# A minibinder for a GreA/GreB C-terminal domain-containing protein

The target was a bacterial transcription elongation factor GreA/GreB C-terminal domain-containing protein: MTTKQQLLQICNTHVENRIKDYKNEIELLKESLENNDKPNNEDDDSGNGKLMNDLEKNIGYLNEARKTQEYLKLVKTNLLSPNVALGSLVKTNSLQFFIAISLGKIELDGDTFYVISLQSPIGQLLMQKTVGDRFEFNGTKYTVTEVD

The starting design was a 70-residue minibinder: GEEEDEDEEETVTIDLADYFDMPGATLLATRRGRRVRYEIDAPAANAAEAVEQFLSFLSQGLLVLDFSRR

In silico complex, binder last:
């Protein structure tokens, strides 16, 4: 497997785990609400309000994670572009970036990669850059040395 | 003993969803003198990861705390 294929697999696994965790939390919250609605649970008004709020939040988080999972299907590891775009593996004089979703720092085979989205602040600066281009982000100067 | 009040605090709140795929994760940074305290409030599913990734991005300058920006 190529480095890009491995990084994308890590992205997919991470999102799948996130979805699983949100589903589990939603089920726990639903069970708590069912227990509070039993006939012998008379003092549950403020507790139910918090549980419903938490349930709504987690349903929202789950929906966003599913959208992220669908977005990852747009990432193609076998496409080469001289310009930084979705799916690019970008080396600089400093850090290495994989353009996909905003996972953060990833260790793979002794190398460190920063998995970021095009929507992130530095992703916006990297967009359309080519080898040899220079930019500054948060006081650090970067030179693009490789785009795969 | 500083002439400036060492109990003066400046705070910045950052929505970590702007940097990471972690909805509900918020950072509160409090500066007092030369010391900065970080507090992260995140859903249990995201909490440990939010701390790890925040520190990583901060150390690399991918995320910067600007207490003077308005």
């Amino acid at each position: 497997m190529t480095t890009k294929q491995q990084l994308l697999q890590i992205c997919n696994t991470h999102v799948e785990n996130r979805i699983k965790d949100y589903k589990n939390e939603i089920e726990l919250l639903k069970e708590s609400l069912e227990n509070n609605d039993k006939p012998n649970n008379e003092d549950d008004d403020s507790g139910n309000g918090k549980l419903m709020n938490d349930l709504e939040k987690n349903i929202g988080y789950l929906n966003e994670a599913r959208k992220t999972q669908e977005y990852l299907k747009l990432v193609k590891t076998n496409l080469l572009s001289p310009n930084v775009a979705l799916g690019s593996l970008v080396k600089t004089n400093s850090l290495q970036f994989f353009i996909a979703i905003s996972l953060g720092k990833i260790e793979l085979d002794g190398d460190t990669f920063y998995v970021i989205s095009l929507q992130s602040p530095i992703g916006q600066l990297l967009m359309q850059k080519t080898v040899g281009d220079r930019f500054e982000f948060n006081g650090t100067k970067y030179t693009v040395t490789e785009v795969d | 003993g500083e002439e400036e009040d060492e109990d003066e605090e400046e705070t910045v709140t950052i929505d970590l969803a702007d940097y990471f795929d972690m909805p509900g994760a918020t950072l509160l940074a409090t500066r007092r003198g030369r010391r900065v305290r970080y507090e992260i409030d995140a859903p249990a599913a995201n909490a440990a990861e939010a701390v790890e990734q925040f520190l990583s991005f901060l150390s690399q300058g991918l995320l910067v705390l600007d207490f003077s920006r308005r």

The site on the target ran from a helical patch (His14, Arg18, Tyr22 and Tyr61), along an exposed stretch of backbone (Ser102 to Lys105), to a largely hydrophobic surface (Leu95, Phe97, Tyr114, Pro121 and Phe137) bordered by Asn138. Each new design was made from the best so far, called the working design, and compared with it. All structures and outcomes described here were predicted by computation, and none was verified by measurement.

## The binder's helix

When glutamate 49 to tyrosine was put into the binder, predicted affinity for the target rose. Glu49 had formed a hydrogen bond to target His14 and a salt bridge with Arg18, whereas the tyrosine only grazed Arg18 and Leu103. The benefit may have been indirect, since the backbones of binder Asp18 and Asp21 gained hydrogen bonds to target Ser102 and Leu103, respectively. The mutation was kept.

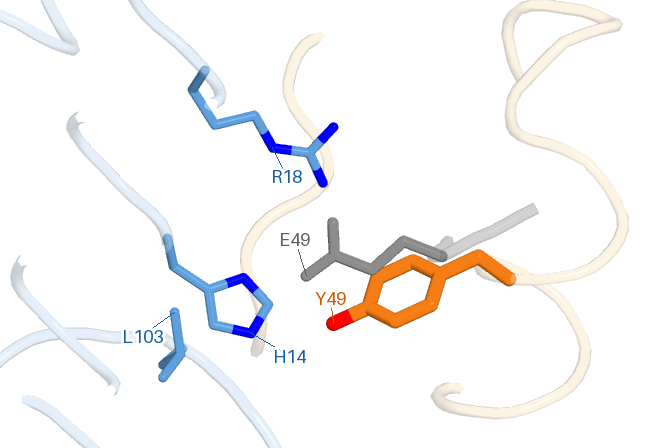
Glutamate 49 to tyrosine is shown with the old side chain in gray, the new one in orange, and target His14, Arg18 and Leu103 in blue. Here and below, any dashes link polar atoms that lie close in one sampled model; the text goes by what most predictions agree on, which may be fewer bonds.

With threonine 11 to glutamate and serine 56 to alanine, the modelled interaction was reinforced. Position 11, on a strand, made no lasting target contact in either form. In the helix, position 56 exchanged a hydrogen bond to target Tyr114 for packing against Lys105, and binder Gln60 settled against Tyr114. The alanine looked the likelier contributor, but neither mutation was tested alone. Both entered the working design.

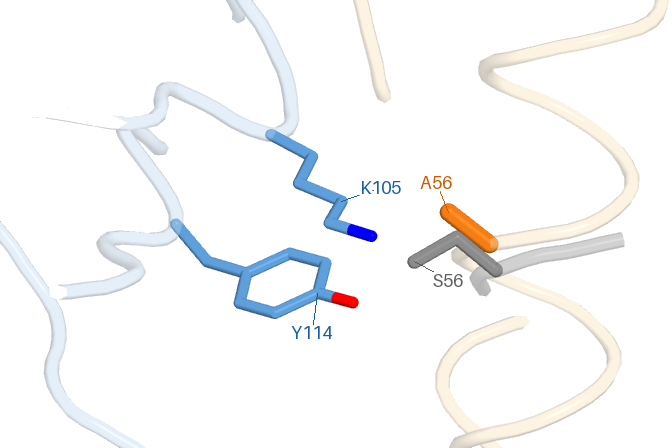
Serine 56 to alanine is shown beside target Lys105 and Tyr114.

## The C-terminal loop and the adjoining helix

Binding after leucine 63 to histidine was predicted to be much weaker. The backbone of this loop leucine had hydrogen-bonded to target Asn138. The variant could not be placed reliably on the target, so the cause remained unclear, and leucine stayed.

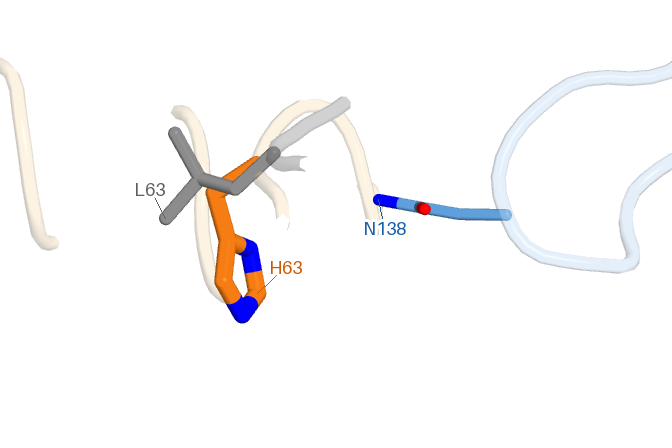
Leucine 63 to histidine is shown beside target Asn138.

The leucine 62 to methionine variant was expected to bind far less avidly than the working design. Both side chains lay against target Leu95, Phe97 and Tyr114, but binder Asn46 lost its hydrogen bond to target Arg18, and binder Gln60 left Tyr114. Branched leucine, which was retained, may have seated the loop more firmly than flexible methionine.

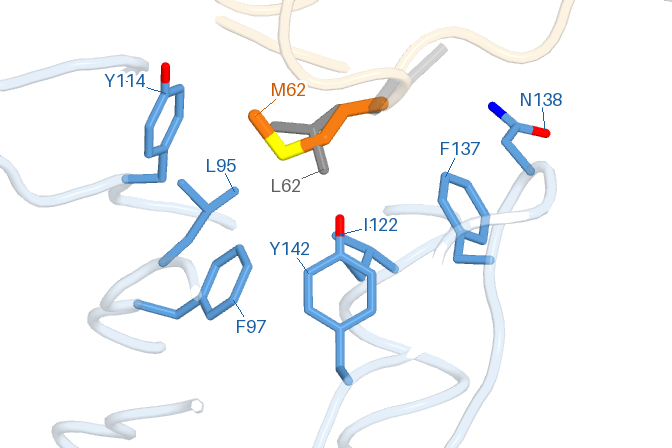
Leucine 62 to methionine is shown among target residues including Leu95, Phe97 and Tyr114.

When valine 64 to leucine was introduced in the same loop, computed affinity held. Valine had rested on target Pro121 and Phe137, while leucine rested on Pro121 alone. The extra bulk offered no evident advantage and was not adopted.

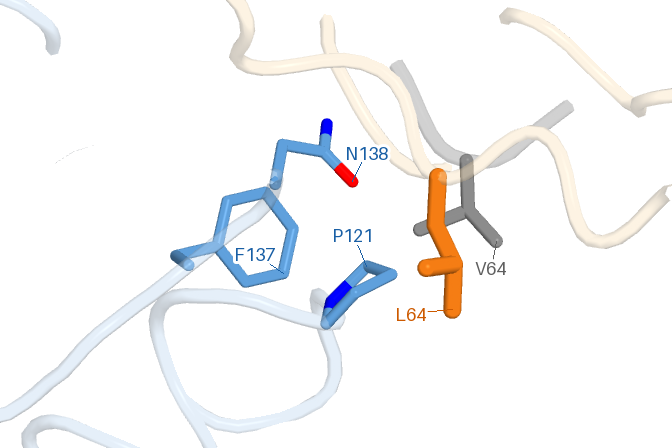
Valine 64 to leucine is shown with target Pro121, Phe137 and Asn138.

With asparagine 46 to glutamine, the predicted interaction was essentially undisturbed. Either amide hydrogen-bonded from the helix to target Arg18, suggesting some tolerance for side-chain length. The working design kept asparagine.

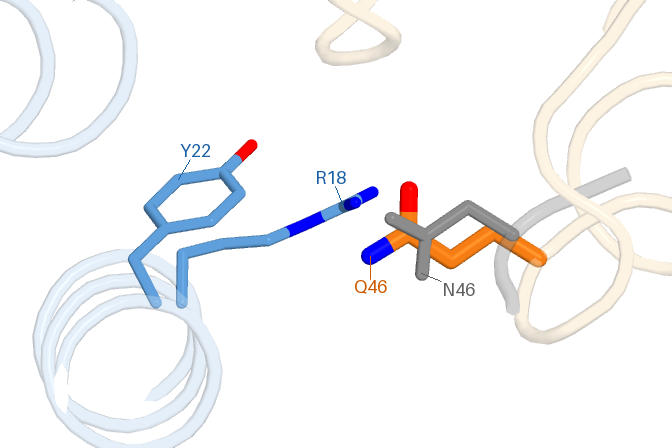
Asparagine 46 to glutamine is shown near target Arg18 and Tyr22.

Modelled binding after phenylalanine 57 to aspartate was far weaker. The ring had extended from the helix to cover target Gly104 and Tyr114, and the variant had no dependable bound arrangement. A short, charged side chain probably could not replace that nonpolar cover, and the mutation was dropped.

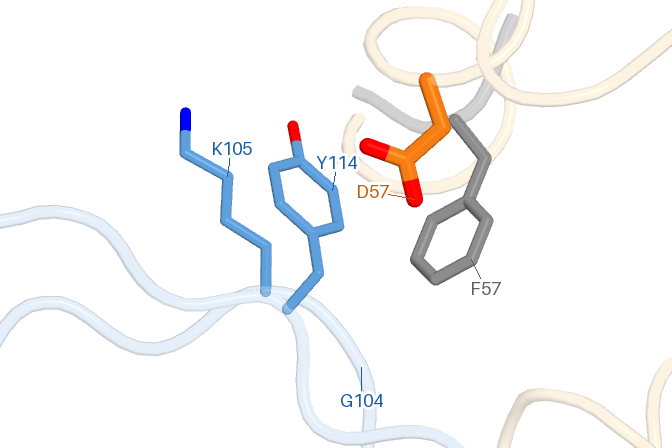
Phenylalanine 57 to aspartate is laid onto the earlier design's pose, beside target Gly104, Lys105 and Tyr114.

## The loop around binder Asp21

The variant combining tyrosine 19 to serine and phenylalanine 20 to threonine was predicted to bind much less avidly than the working design. Position 19 traded packing on target Pro121 for a backbone hydrogen bond to Ser102, while position 20 remained in only light contact. Binder Asp21 lost its hydrogen bonds to target His14 and Arg18, along with its salt bridge. New contacts by binder Pro23, Ala45 and Asn46 apparently did not compensate, and the pair was discarded.

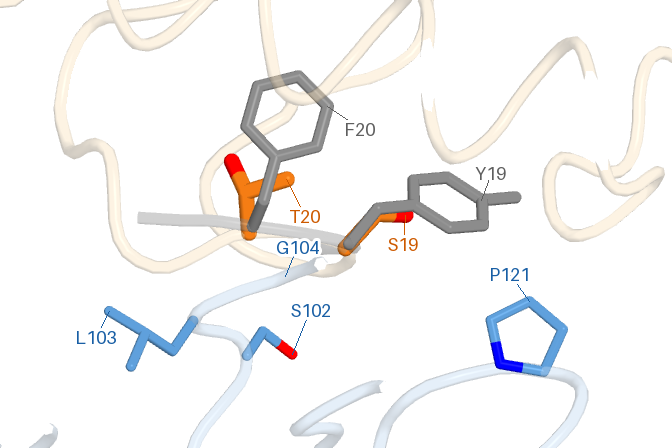
Tyrosine 19 to serine and phenylalanine 20 to threonine are shown with target Ser102, Leu103, Gly104 and Pro121.

When tyrosine 19 to phenylalanine was put into the binder, predicted affinity fell sharply. Both rings lay against target Pro121, so the contacts did not explain the loss. The hydroxyl seemed to matter nonetheless, and tyrosine stayed.

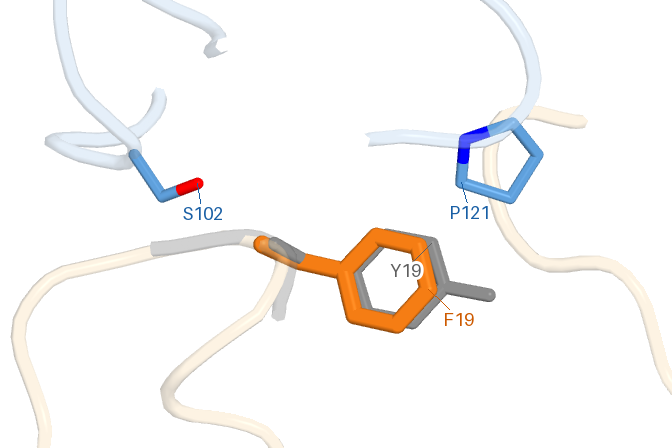
Tyrosine 19 to phenylalanine is shown beside target Ser102 and Pro121.

Owing to aspartate 18 to lysine and methionine 22 to phenylalanine, the modelled interaction was severely undermined. Position 18 lost its backbone hydrogen bond to target Ser102, while position 22 still only brushed target Arg18. Binder Asp21, Asn46 and Gln60 also lost contacts. The charge reversal may have shifted the loop, but the two effects could not be separated. Neither mutation was kept.

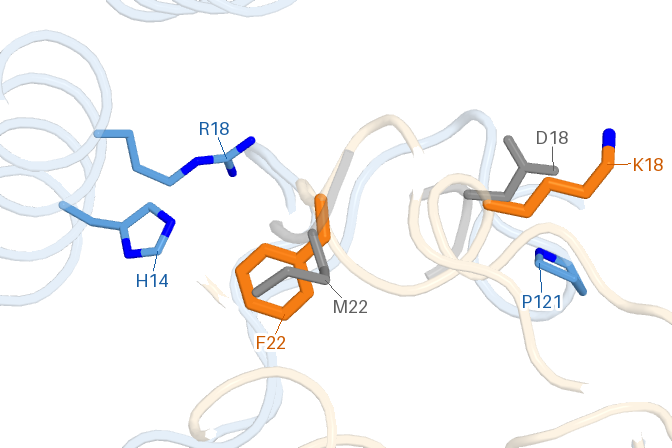
Aspartate 18 to lysine and methionine 22 to phenylalanine are shown with target His14, Arg18 and Pro121.

Binding after aspartate 21 to tryptophan was computed to be much weaker. Aspartate had hydrogen-bonded to target His14, paired its charge with Arg18, and joined its backbone to those of Ser102 and Leu103. Tryptophan spread over target His14, Val15, Arg18 and Ala65, but of the polar links it preserved only that to Ser102. Broader packing seemed a poor substitute for this network, and aspartate remained.

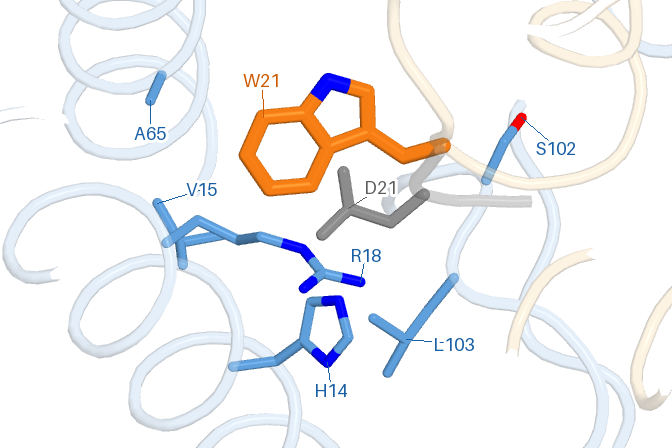
Aspartate 21 to tryptophan is shown among target His14, Val15, Arg18, Ala65, Ser102 and Leu103.

The design carrying tyrosine 19 to phenylalanine and proline 43 to isoleucine was expected to bind far less avidly than the working design. Phe19 still met target Pro121, while position 43, in another loop, moved from target Tyr61 to Tyr22. Binder Phe20 and Val64 gained packing, but Asp18 and Asp21 lost backbone hydrogen bonds, and Asp21 its salt bridge. Because Phe19 had already fared poorly alone, isoleucine could not be singled out for blame. Both were set aside.

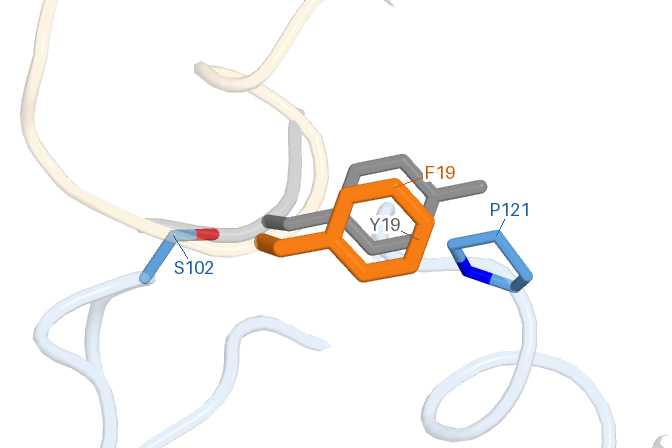
Tyrosine 19 to phenylalanine is shown in this design with target Ser102 and Pro121.

When glycine 24 to leucine was introduced, computed affinity dropped steeply. Leucine pressed against target Tyr61, which glycine had scarcely reached, but binder Asp18 and Asp21 lost backbone hydrogen bonds to target Ser102, Arg18 and Leu103. Glycine, which was kept, may have permitted the loop shape that those bonds required.

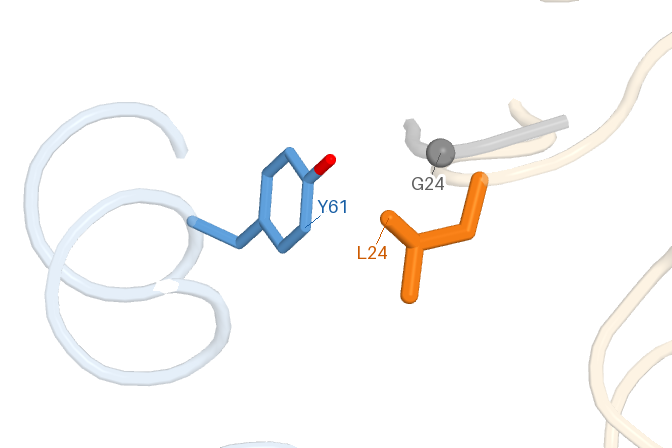
Glycine 24 to leucine is shown beside target Tyr61.

## The flanks and centre of the site

With valine 64 to threonine, the predicted interaction was greatly weakened. Valine had packed against target Pro121 and Phe137, whereas threonine only skimmed them and Asn138. Since the larger leucine had been tolerated and the similarly sized threonine was not, polarity was the probable cause. Valine stayed.

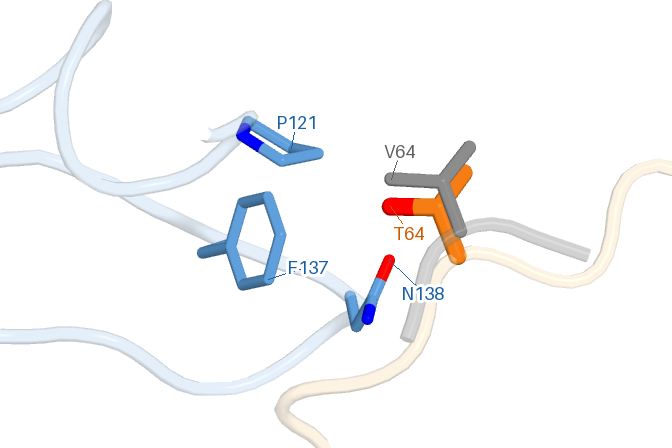
Valine 64 to threonine is shown with target Pro121, Phe137 and Asn138.

Binding after glycine 61 to asparagine and leucine 63 to tryptophan was predicted to be far weaker. Both original residues had hydrogen-bonded through their backbones to target Asn138, and no trustworthy placement emerged for the variant. Either larger side chain might have distorted the loop, and neither was carried forward.

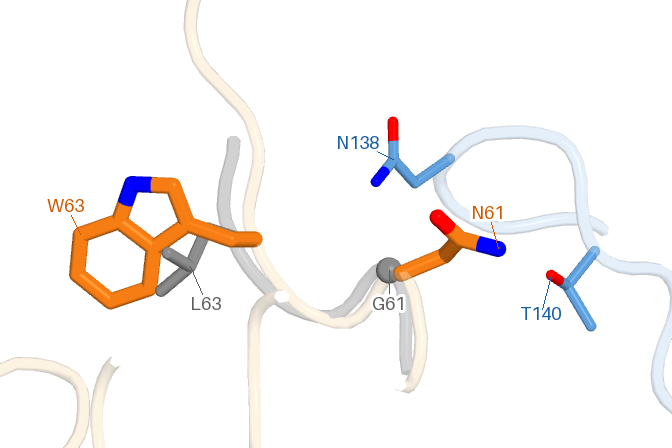
Glycine 61 to asparagine and leucine 63 to tryptophan are shown near target Asn138 and Thr140.

The methionine 22 to alanine variant was expected to bind more avidly than the working design. Methionine had only grazed target Arg18, alanine made no persistent contact, and binder Gln60 lost its packing on target Tyr114. The contacts thus did not explain the gain, although a small residue may have eased crowding in the loop. Ala22 joined the working design.

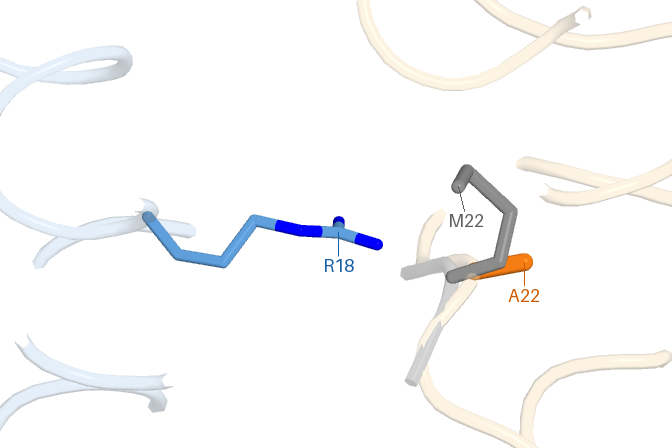
Methionine 22 to alanine is shown beside target Arg18.

When glutamine 53 to alanine was put into the helix, predicted affinity fell substantially. Glutamine had lain across target Gly104 and Lys105 and hydrogen-bonded to the Lys105 backbone, while alanine, presumably too short, made no stable contact. New packing by binder Ala45 and Gln60 did not appear to offset the loss, and glutamine was retained.

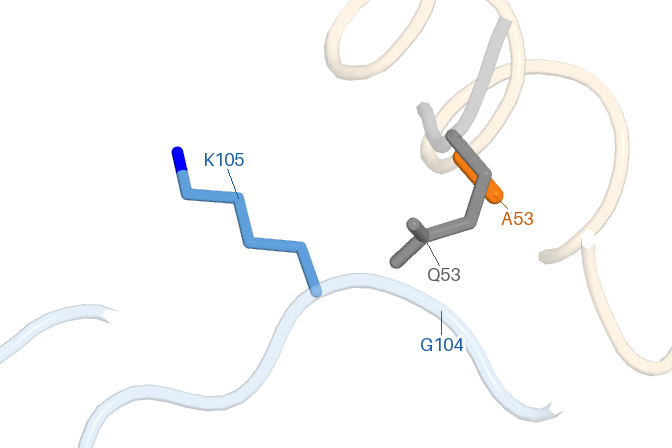
Glutamine 53 to alanine is shown with target Gly104 and Lys105.

## The interface as a whole

The best design combined threonine 11 to glutamate, methionine 22 to alanine, glutamate 49 to tyrosine and serine 56 to alanine. It was predicted to bind far better than the starting design. In its confidently modelled interface, binder Tyr49 lay against target His14 and hydrogen-bonded to the Leu103 backbone.

Its sequence was: GEEEDEDEEEEVTIDLADYFDAPGATLLATRRGRRVRYEIDAPAANAAYAVEQFLAFLSQGLLVLDFSRR

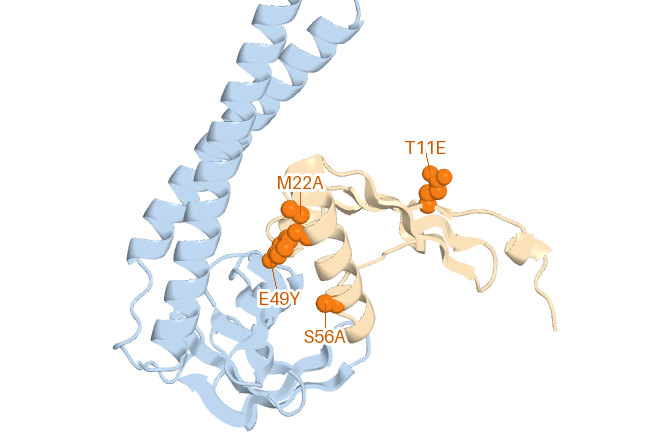
The whole complex is shown with the target in pale blue, the binder in pale orange, and the side chains that differ from the start as orange spheres.

At the polar end of the site, the predictions favored a binder loop with aspartate at 21, engaging target His14, Arg18 and the backbone of Ser102 and Leu103. That loop did best with tyrosine at 19, alanine at 22 and glycine at 24. Along the binder's helix, the predictions favored an amide at 46, tyrosine at 49, glutamine at 53 to reach the target backbone, and phenylalanine at 57. The target's hydrophobic surface was best matched by leucine at 62 and a nonpolar residue at 64, with binder Gly61 and Leu63 left in place to bond to target Asn138.

The predictions argued against charge or polarity at binder positions 57 and 64, against added bulk at 21 or 24 that cost backbone hydrogen bonds, and against even the conservative substitutions tried at 19 and 62.